# Designing a minibinder against a PadR family transcriptional regulator

The target is a PadR family transcriptional regulator, and the sequence shown may be one domain of it.

Target sequence: MKELTLSEIIFLLAIWRLEDNAYGVTIRKQIAKVTWKTYTYGTLYSALDQLFKKGYVIKSAGPPTPERGGRSKIFYKLTQEGIKALKASRELQKTIWRGIPELTFAKV

Starting binder, 64 residues: SSLSPEGKREVLEEFLAEFREFLRLFRKAVERLEEDGSESARDRLETGKFMGEDMVDEFKEKLA

A model of the two together, with the target as the first chain:
């Protein structure tokens, strides 16, 4: 049972897009930009912890910078397993949607 | 930032709601560290520290 939830996909894609600049603040902002919803930091870090425990991300402390108030940050990057899981999820979604008529639910 | 007094109140109320959630999670991390002292418990406490710092940084920026 290695199916990614929608939430996991959203987080992993946000981290992938952020490349070397993925930490709590930037991840939260990226997700809000894509989903139009803002996670609390509690929910955000709980989700990141679960992804780390599943082996989909790694974390490391980055050096402090004046831009971040001189404090180091914890940065996240996808593991090979995380990338593989995203690719599998993409392929599964292609299969699930195959043969479904064009969505026309945007009626009154 | 030139937020109105009402805008500043809304930001502060949002901060307080997140701070209460942070305190709940941080207390749980401390309790787990006291119970077993594992590397996992220590990692969770350190994550709480970074969570708190991110939260403070964002809300300071919003109120600036």
């Amino acid at each position: 049972m290695k199916e990614l939830t929608l939430s996991e996909i959203i987080f992993l894609l946000a981290i992938w897009r952020l490349e070397d600049n993925a930490y709590g603040v930037t991840i939260r902002k990226q997700i809000a930009k894509v989903t139009w919803k803002t996670y609390t930091y509690g929910t955000l870090y709980s989700a990141l912890d679960q992804l780390f425990k599943k082996g989909y991300v790694i974390k490391s402390a980055g050096p402090p910078t004046p831009e971040r108030g001189g404090r180091s940050k914890i940065f996240y990057k996808l593991t090979q397993e995380g990338i593989k899981a995203l690719k599998a999820s993409r392929e599964l979604q292609k299969t699930i949607w195959r043969g479904i008529p064009e969505l026309t639910f945007a009626k009154v | 930032s030139s937020l109105s007094p009402e805008g500043k109140r809304e930001v502060l109320e949002e901060f307080l709601a997140e701070f209460r959630e942070f305190l709940r999670l941080f207390r749980k991390a401390v309790e787990r560290l006291e119970e077993d002292g594992s590397e996992s418990a220590r990692d969770r406490l350190e994550t709480g520290k970074f969570m708190g710092e991110d939260m403070v940084d964002e809300f300071k920026e919003k109120l600036a």

Structures and outcomes here are all computed, not measured: each change in binding reflects how a structure prediction model scores that variant's interface.

## The second helix at Tyr45, Arg71 and Ile74

Trial 1 combines Thr47→Met + Glu53→Trp, both on the binder's second helix. Thr47 packs against the target's Tyr45, while Glu53 packs on the target's Arg71 and forms a salt bridge with it. The pair is predicted to be strongly harmful, and the starting design remains the current lead. The model settles on no reliable pose, so there are no new contacts to read. Both replacements are bulkier and less polar, but which one does the damage can't be told.

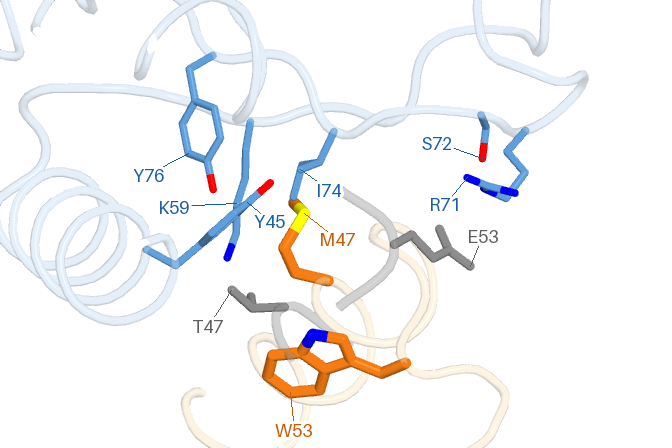
Thr47→Met + Glu53→Trp laid onto the earlier design's pose, near the target's Tyr45, Lys59, Arg71 and Ile74, with old side chains gray, new ones orange and target residues blue. Only one of the repeated predictions is pictured each time, with dashes for its possible hydrogen bonds; the text goes by what most predictions agree on, which may be fewer bonds.

Trial 2 is a single mutation, Phe50→Asp, on the same helix. Phe50 lies against the target's Lys73 and Ile74. The calculation favors the change, and Asp50 joins the current lead. Asp50 forms a salt bridge with the target's Arg68, its side chain hydrogen-bonds to the backbone of Ile74, and it still packs on Ile74. The likely reason is charge: an acid suits a stretch containing Arg68 and Lys73. There is some cost nearby, as the binder's Asp54 loses its contacts with the target's Tyr45.

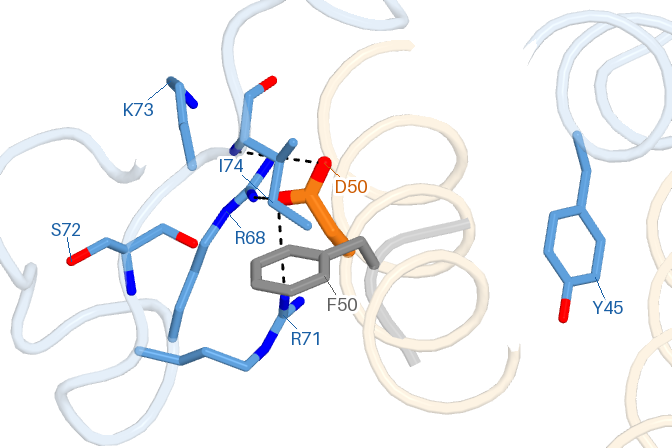
Phe50→Asp beside the target's Arg68, Arg71, Lys73 and Ile74.

Trial 3 tests Gly48→Ala + Met55→Ala. Gly48 makes only slight contact with the target's Tyr45, whereas Met55 packs on the target's Tyr41. This pair is predicted to bind far worse, so neither mutation is kept. Again no dependable pose emerges. Alanine offers Tyr41 less surface than methionine does, which may contribute, but the two changes aren't separated.

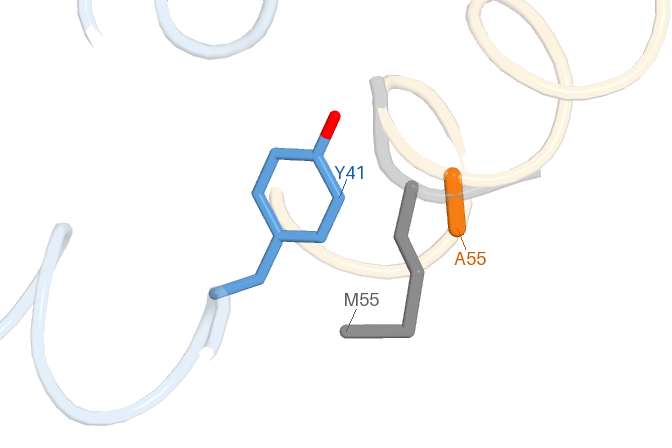
Met55→Ala beside the target's Tyr41.

## The patch around Leu44, Tyr45 and Tyr76

Trial 4 brings Met51→Phe + Glu58→Asp. Met51 packs on the target's Gly24, Tyr41, Leu44 and Tyr45. Glu58 forms a salt bridge with the target's Arg28 and also packs on and hydrogen-bonds to Tyr41. Together they are predicted to bind better, and both enter the current lead. Phe51 now reaches Gly24, Leu44, Tyr45, Leu48 and Tyr76 on the target. Asp58 keeps its predecessor's contacts and adds packing on Val25. An aromatic ring plausibly suits this largely hydrophobic patch, though the pair shares the credit.

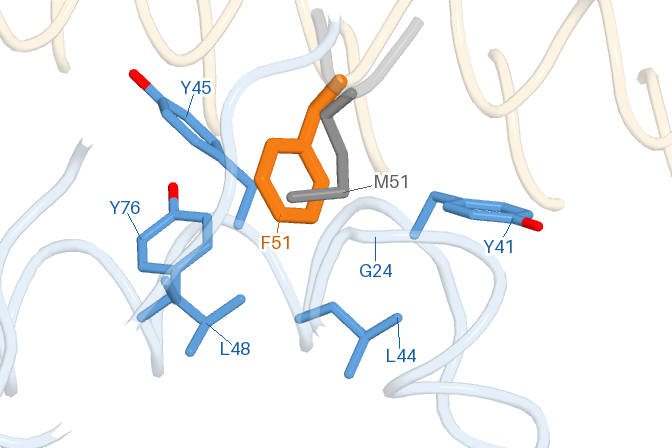
Met51→Phe among the target's Gly24, Tyr41, Leu44, Tyr45, Leu48 and Tyr76.

Trial 5 makes three mutations, Glu14→Gln + Leu45→Asp + Asp50→Tyr. In the current lead, Glu14 on the first helix forms a salt bridge with the target's Arg28, Leu45 just grazes Tyr45, and Asp50 pairs with Arg68 and packs on Ile74. The calculation strongly disfavors the set, and the lead is unchanged. Without a trustworthy pose, the contacts can't explain the drop or assign it to one of the three.

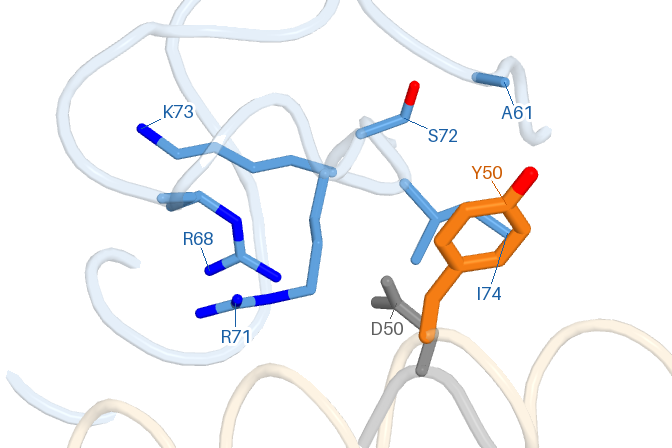
Asp50→Tyr near the target's Arg68, Arg71, Lys73 and Ile74.

Trial 6 tries Asp50→Ile + Phe51→Gly. The residues replaced are the acid facing the target's Arg68 and the ring packed among Leu44, Tyr45, Leu48 and Tyr76. The result is predicted to be severely harmful, and both mutations are dropped. Ile50 still packs on Ile74 but loses the salt bridge, and Gly51 has little more than a glancing contact with Tyr45. The binder's Thr47 also loses its packing on Tyr45. The probable main cost is the missing side chain at position 51, which leaves the hydrophobic patch uncovered.

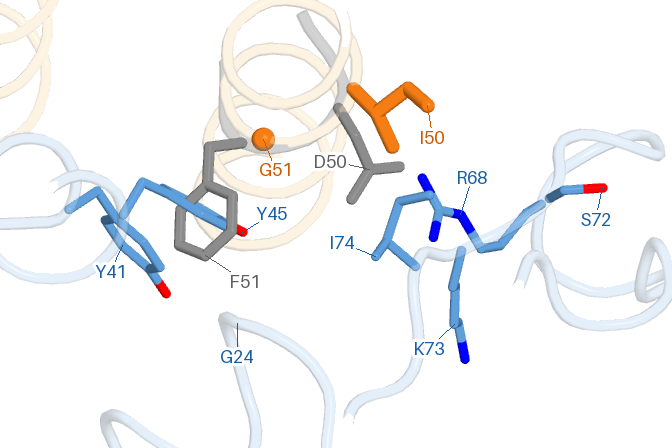
Asp50→Ile + Phe51→Gly near the target's Gly24, Tyr45, Arg68, Lys73 and Ile74.

## Polar contacts at Thr40, Thr43 and Lys59

Trial 7 pairs Glu21→Met on the first helix with Asp43→Ser at the start of the second. Glu21 hydrogen-bonds to the target's Thr40 and Thr43 and packs on Thr40; Asp43 forms a salt bridge with the target's Lys59. The pair is predicted to bind much worse, and the lead stands. Met21 finds no steady partner on the target, while Ser43 still hydrogen-bonds to Lys59. Losing all of Glu21's contacts looks the likelier cause, but this trial alone doesn't prove it.

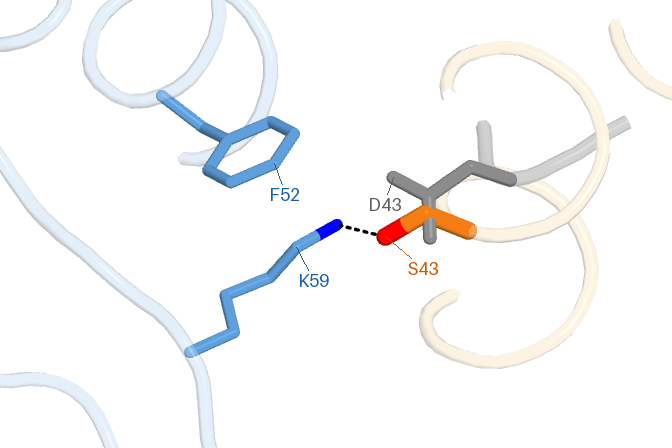
Asp43→Ser beside the target's Phe52 and Lys59.

## Positions 48, 49 and 53

Trial 8 combines Ser2→Asn + Gly48→Leu + Glu53→Arg. Ser2 has no steady contact with the target, Gly48 only brushes Tyr45, and Glu53 forms a salt bridge with the target's Arg71. The trio is predicted to be very harmful and isn't carried forward. No convincing pose results, so the contacts leave the cause open.

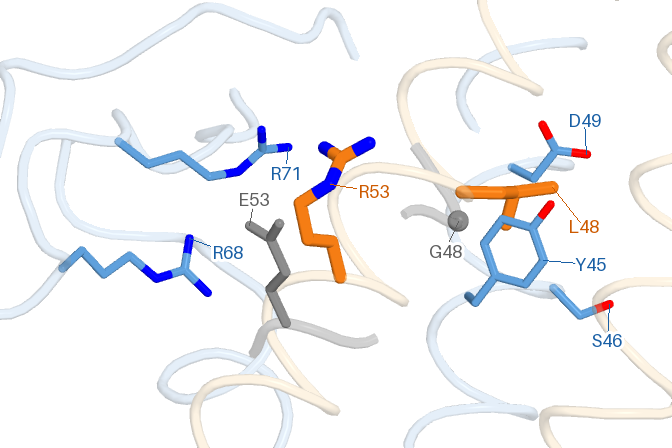
Gly48→Leu + Glu53→Arg laid onto the earlier design's pose, near the target's Tyr45, Asp49, Arg68 and Arg71.

Trial 9 returns to position 48 with Gly48→Leu + Lys49→Ile. Gly48 has that same slight contact with Tyr45, and Lys49 sits close to the target's Arg71, positive charge near positive charge. The calculation favors this pair, and both mutations are kept. Leu48 packs on Tyr45 and Ile49 packs on Arg71. The gain plausibly comes from added nonpolar surface and the removal of a charge clash. It comes even though the binder's Glu14 and Glu18 lose their salt bridges with the target's Arg28.

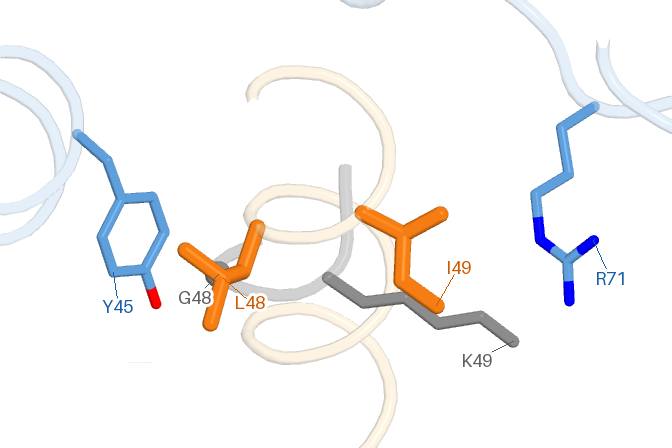
Gly48→Leu + Lys49→Ile beside the target's Tyr45 and Arg71.

## The first helix at Thr40 to Thr43, and Lys59 again

Trial 10 replaces two acids with Glu21→Ile + Asp50→Ile. Glu21 hydrogen-bonds to the target's Thr40 and Thr43 and packs on Gly42. Asp50 holds its salt bridge with Arg68, its hydrogen bond to the backbone of Ile74, and packing on Lys73 and Ile74. The swap is predicted to be harmless, with no real change, so the current lead stays as it is. Ile21 packs on Thr40, and Ile50 packs on Arg71, Lys73 and Ile74. This packing, along with regained salt bridges from Glu14 and Glu18 to Arg28, may offset the lost polar contacts.

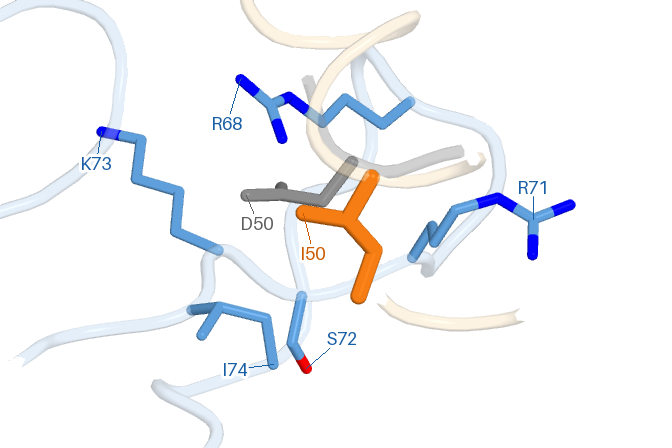
Asp50→Ile near the target's Arg68, Arg71, Lys73 and Ile74.

Trial 11 tests Asp43→Ser alone, replacing the salt bridge partner of the target's Lys59. The prediction barely moves, and the mutation isn't adopted. Ser43 hydrogen-bonds to Lys59, so a polar link survives, which probably explains why losing the charge matters so little.

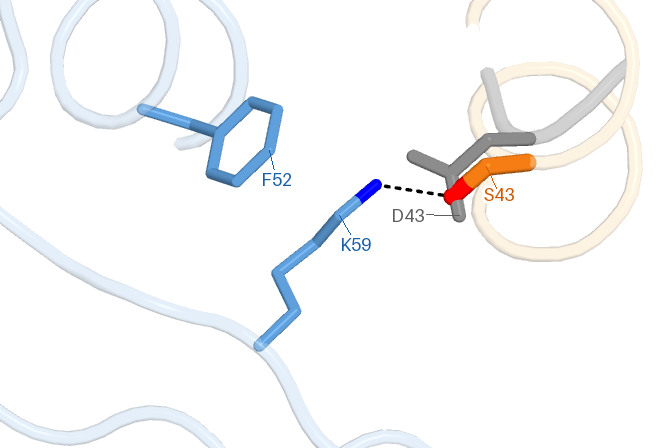
Asp43→Ser, tested alone, beside the target's Phe52 and Lys59.

Trial 12 makes Glu21→Ala + Leu25→Ile on the first helix. Glu21 has the threonine and Gly42 contacts described above, and Leu25 packs on Gly42. The pair is predicted to bind worse, and the lead is unchanged. Ala21 has no steady contact with the target, whereas Ile25 packs on both Gly42 and Tyr45. Alanine's small side chain at position 21 is therefore the more likely weakness.

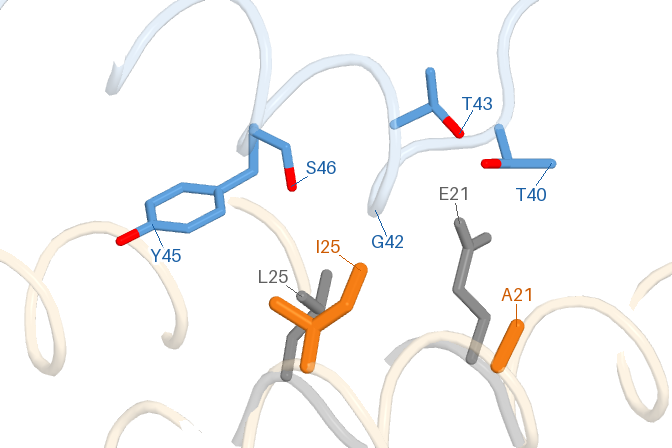
Glu21→Ala + Leu25→Ile near the target's Thr40, Gly42, Thr43 and Tyr45.

## Along the second helix, from Tyr41 to Tyr76

Trial 13 puts Glu53→Gln + Met55→Pro into the second helix. Glu53 now packs on the target's Arg68, and Met55 packs on Tyr41. The calculation disfavors the pair, and neither is kept. Gln53 packs on Arg68 and Arg71, and Pro55 still touches Tyr41, so the local contacts survive. Elsewhere, Thr47 loses Tyr45, and Asp50 loses both its salt bridge and its hydrogen bond. Proline fits poorly inside a helix, which may be why contacts suffer at a distance.

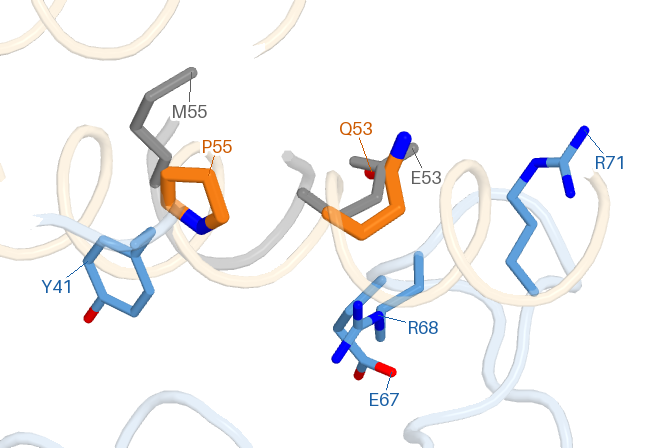
Glu53→Gln + Met55→Pro near the target's Tyr41, Arg68 and Arg71.

Trial 14 joins Glu21→Pro + Arg44→Lys + Phe51→Asn. Glu21 contacts Thr40, Gly42 and Thr43; Arg44 forms a salt bridge with the target's Asp49 and a hydrogen bond from its own backbone to Tyr45; Phe51 fills the patch from Gly24 to Tyr76. The trio is predicted to bind far worse and is discarded. Pro21 has no steady contact, and Lys44 keeps the salt bridge but not the backbone bond. Asn51 gains hydrogen bonds to Tyr45 and Tyr76 but packs only on Tyr45. A small polar side chain is probably a poor stand-in for the ring, though the proline may also hurt.

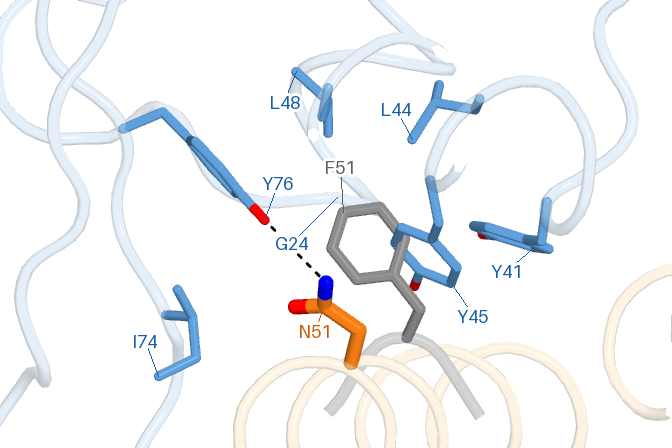
Phe51→Asn among the target's Gly24, Leu44, Tyr45, Leu48 and Tyr76.

Trial 15 combines Leu48→Met + Asp50→Ser + Met55→Tyr. Leu48 packs on Tyr45, Asp50 serves Arg68, Lys73 and Ile74, and Met55 packs on Tyr41. The outcome is predicted to be strongly harmful, and the lead holds. Met48 and Tyr55 keep their predecessors' partners. Ser50 keeps Ile74 but loses the Arg68 salt bridge and the Lys73 packing. Those losses seem too modest to explain so large a drop.

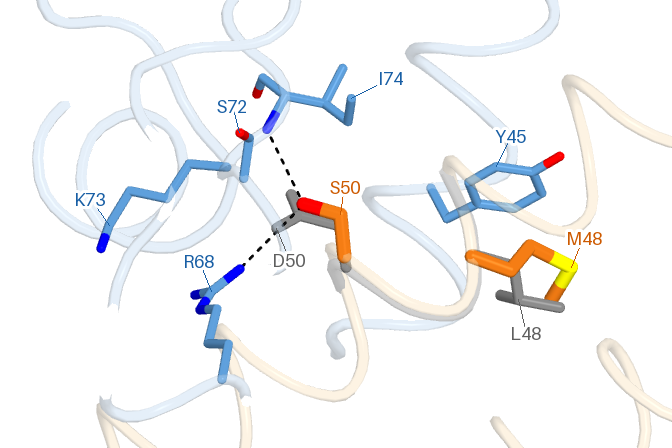
Leu48→Met + Asp50→Ser near the target's Tyr45, Arg68, Lys73 and Ile74.

## Position 53, and the first helix at Tyr41

Trial 16 combines Glu34→Lys + Glu53→Arg + Leu63→Met. Only Glu53 touches the target, packing on Arg68; positions 34 and 63 have no steady contact. The set is predicted to bind better, and all three mutations enter the current lead. Arg53 packs on the target's Arg71 despite the like charges. The contacts don't really explain the gain, and nothing here shows which mutation supplies it.

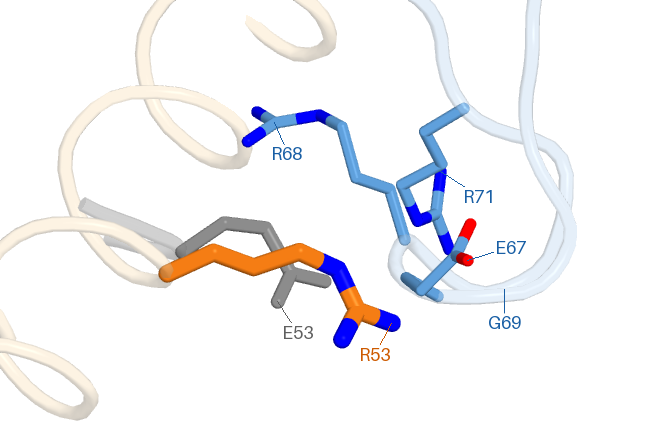
Glu53→Arg near the target's Glu67, Arg68 and Arg71.

Trial 17 tests Glu18→Asp + Met55→Ala. Glu18 packs on the target's Thr40, and its side chain hydrogen-bonds to the backbone of Tyr41; Met55 packs on the Tyr41 side chain. The pair is predicted to be harmful, and neither is adopted. Asp18 keeps those contacts and adds a hydrogen bond to the backbone of Gly42, while Ala55 still touches Tyr41. The smaller surface of alanine is the likelier weakness, but the evidence is indirect.

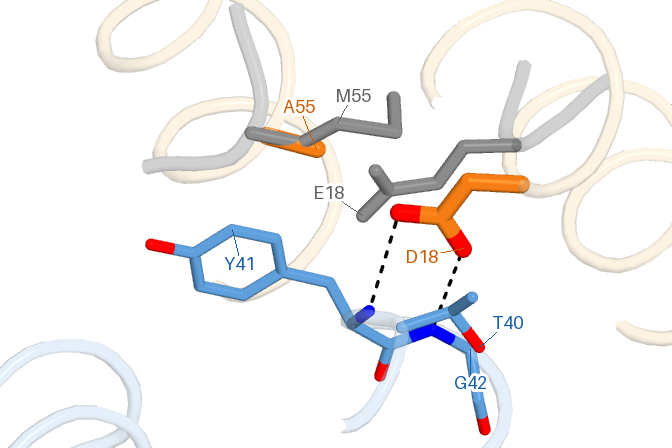
Glu18→Asp + Met55→Ala near the target's Thr40, Tyr41 and Gly42.

The lead after Trial 16 is therefore the best design overall, and it is predicted to bind far better than the starting one. It carries Glu34→Lys, Gly48→Leu, Lys49→Ile, Phe50→Asp, Met51→Phe, Glu53→Arg, Glu58→Asp and Leu63→Met.

Final binder: SSLSPEGKREVLEEFLAEFREFLRLFRKAVERLKEDGSESARDRLETLIDFGRDMVDDFKEKMA

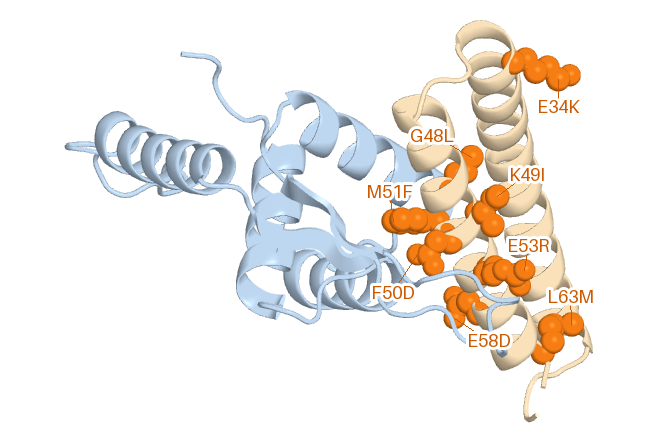
The whole final complex, with the target pale blue, the binder pale orange, and the side chains that differ from the start shown as orange spheres.

## What this target wants from a binder

The predictions favor a second helix that covers the target's Tyr41, Tyr45 and Leu44 with nonpolar side chains. Position 51 is the center of this: Phe is favored, and both sets that replace it with Gly or Asn fare far worse, though neither tests it alone. Leu at 48 adds packing on Tyr45 and comes in with a favored pair. Met at 55 is best left alone, since every set that changes it loses ground, always alongside other mutations.

Toward the target's Arg68, Lys73 and Ile74, Asp at 50 is the one gain seen in isolation. Its charge helps but isn't strictly required, because Ile there is tolerated in one pairing. Asp at 58 keeps an acid facing Arg28. At 43, a polar residue that can bond to Lys59 seems sufficient, whether Asp or Ser.

On the first helix, position 21 needs a side chain that reaches Thr40 to Thr43. Glu does so, and Ile is tolerated in one pairing, while the sets with Met, Ala or Pro, which lose contact there, all score worse. Near Arg71, Ile at 49 looks preferable to Lys, but position 53 resists a simple charge rule: Arg appears in one favored set and one strongly disfavored set.

The things to avoid are small or polar replacements at 51, side chains at 21 that lose touch with the target, and, more tentatively, proline within either helix.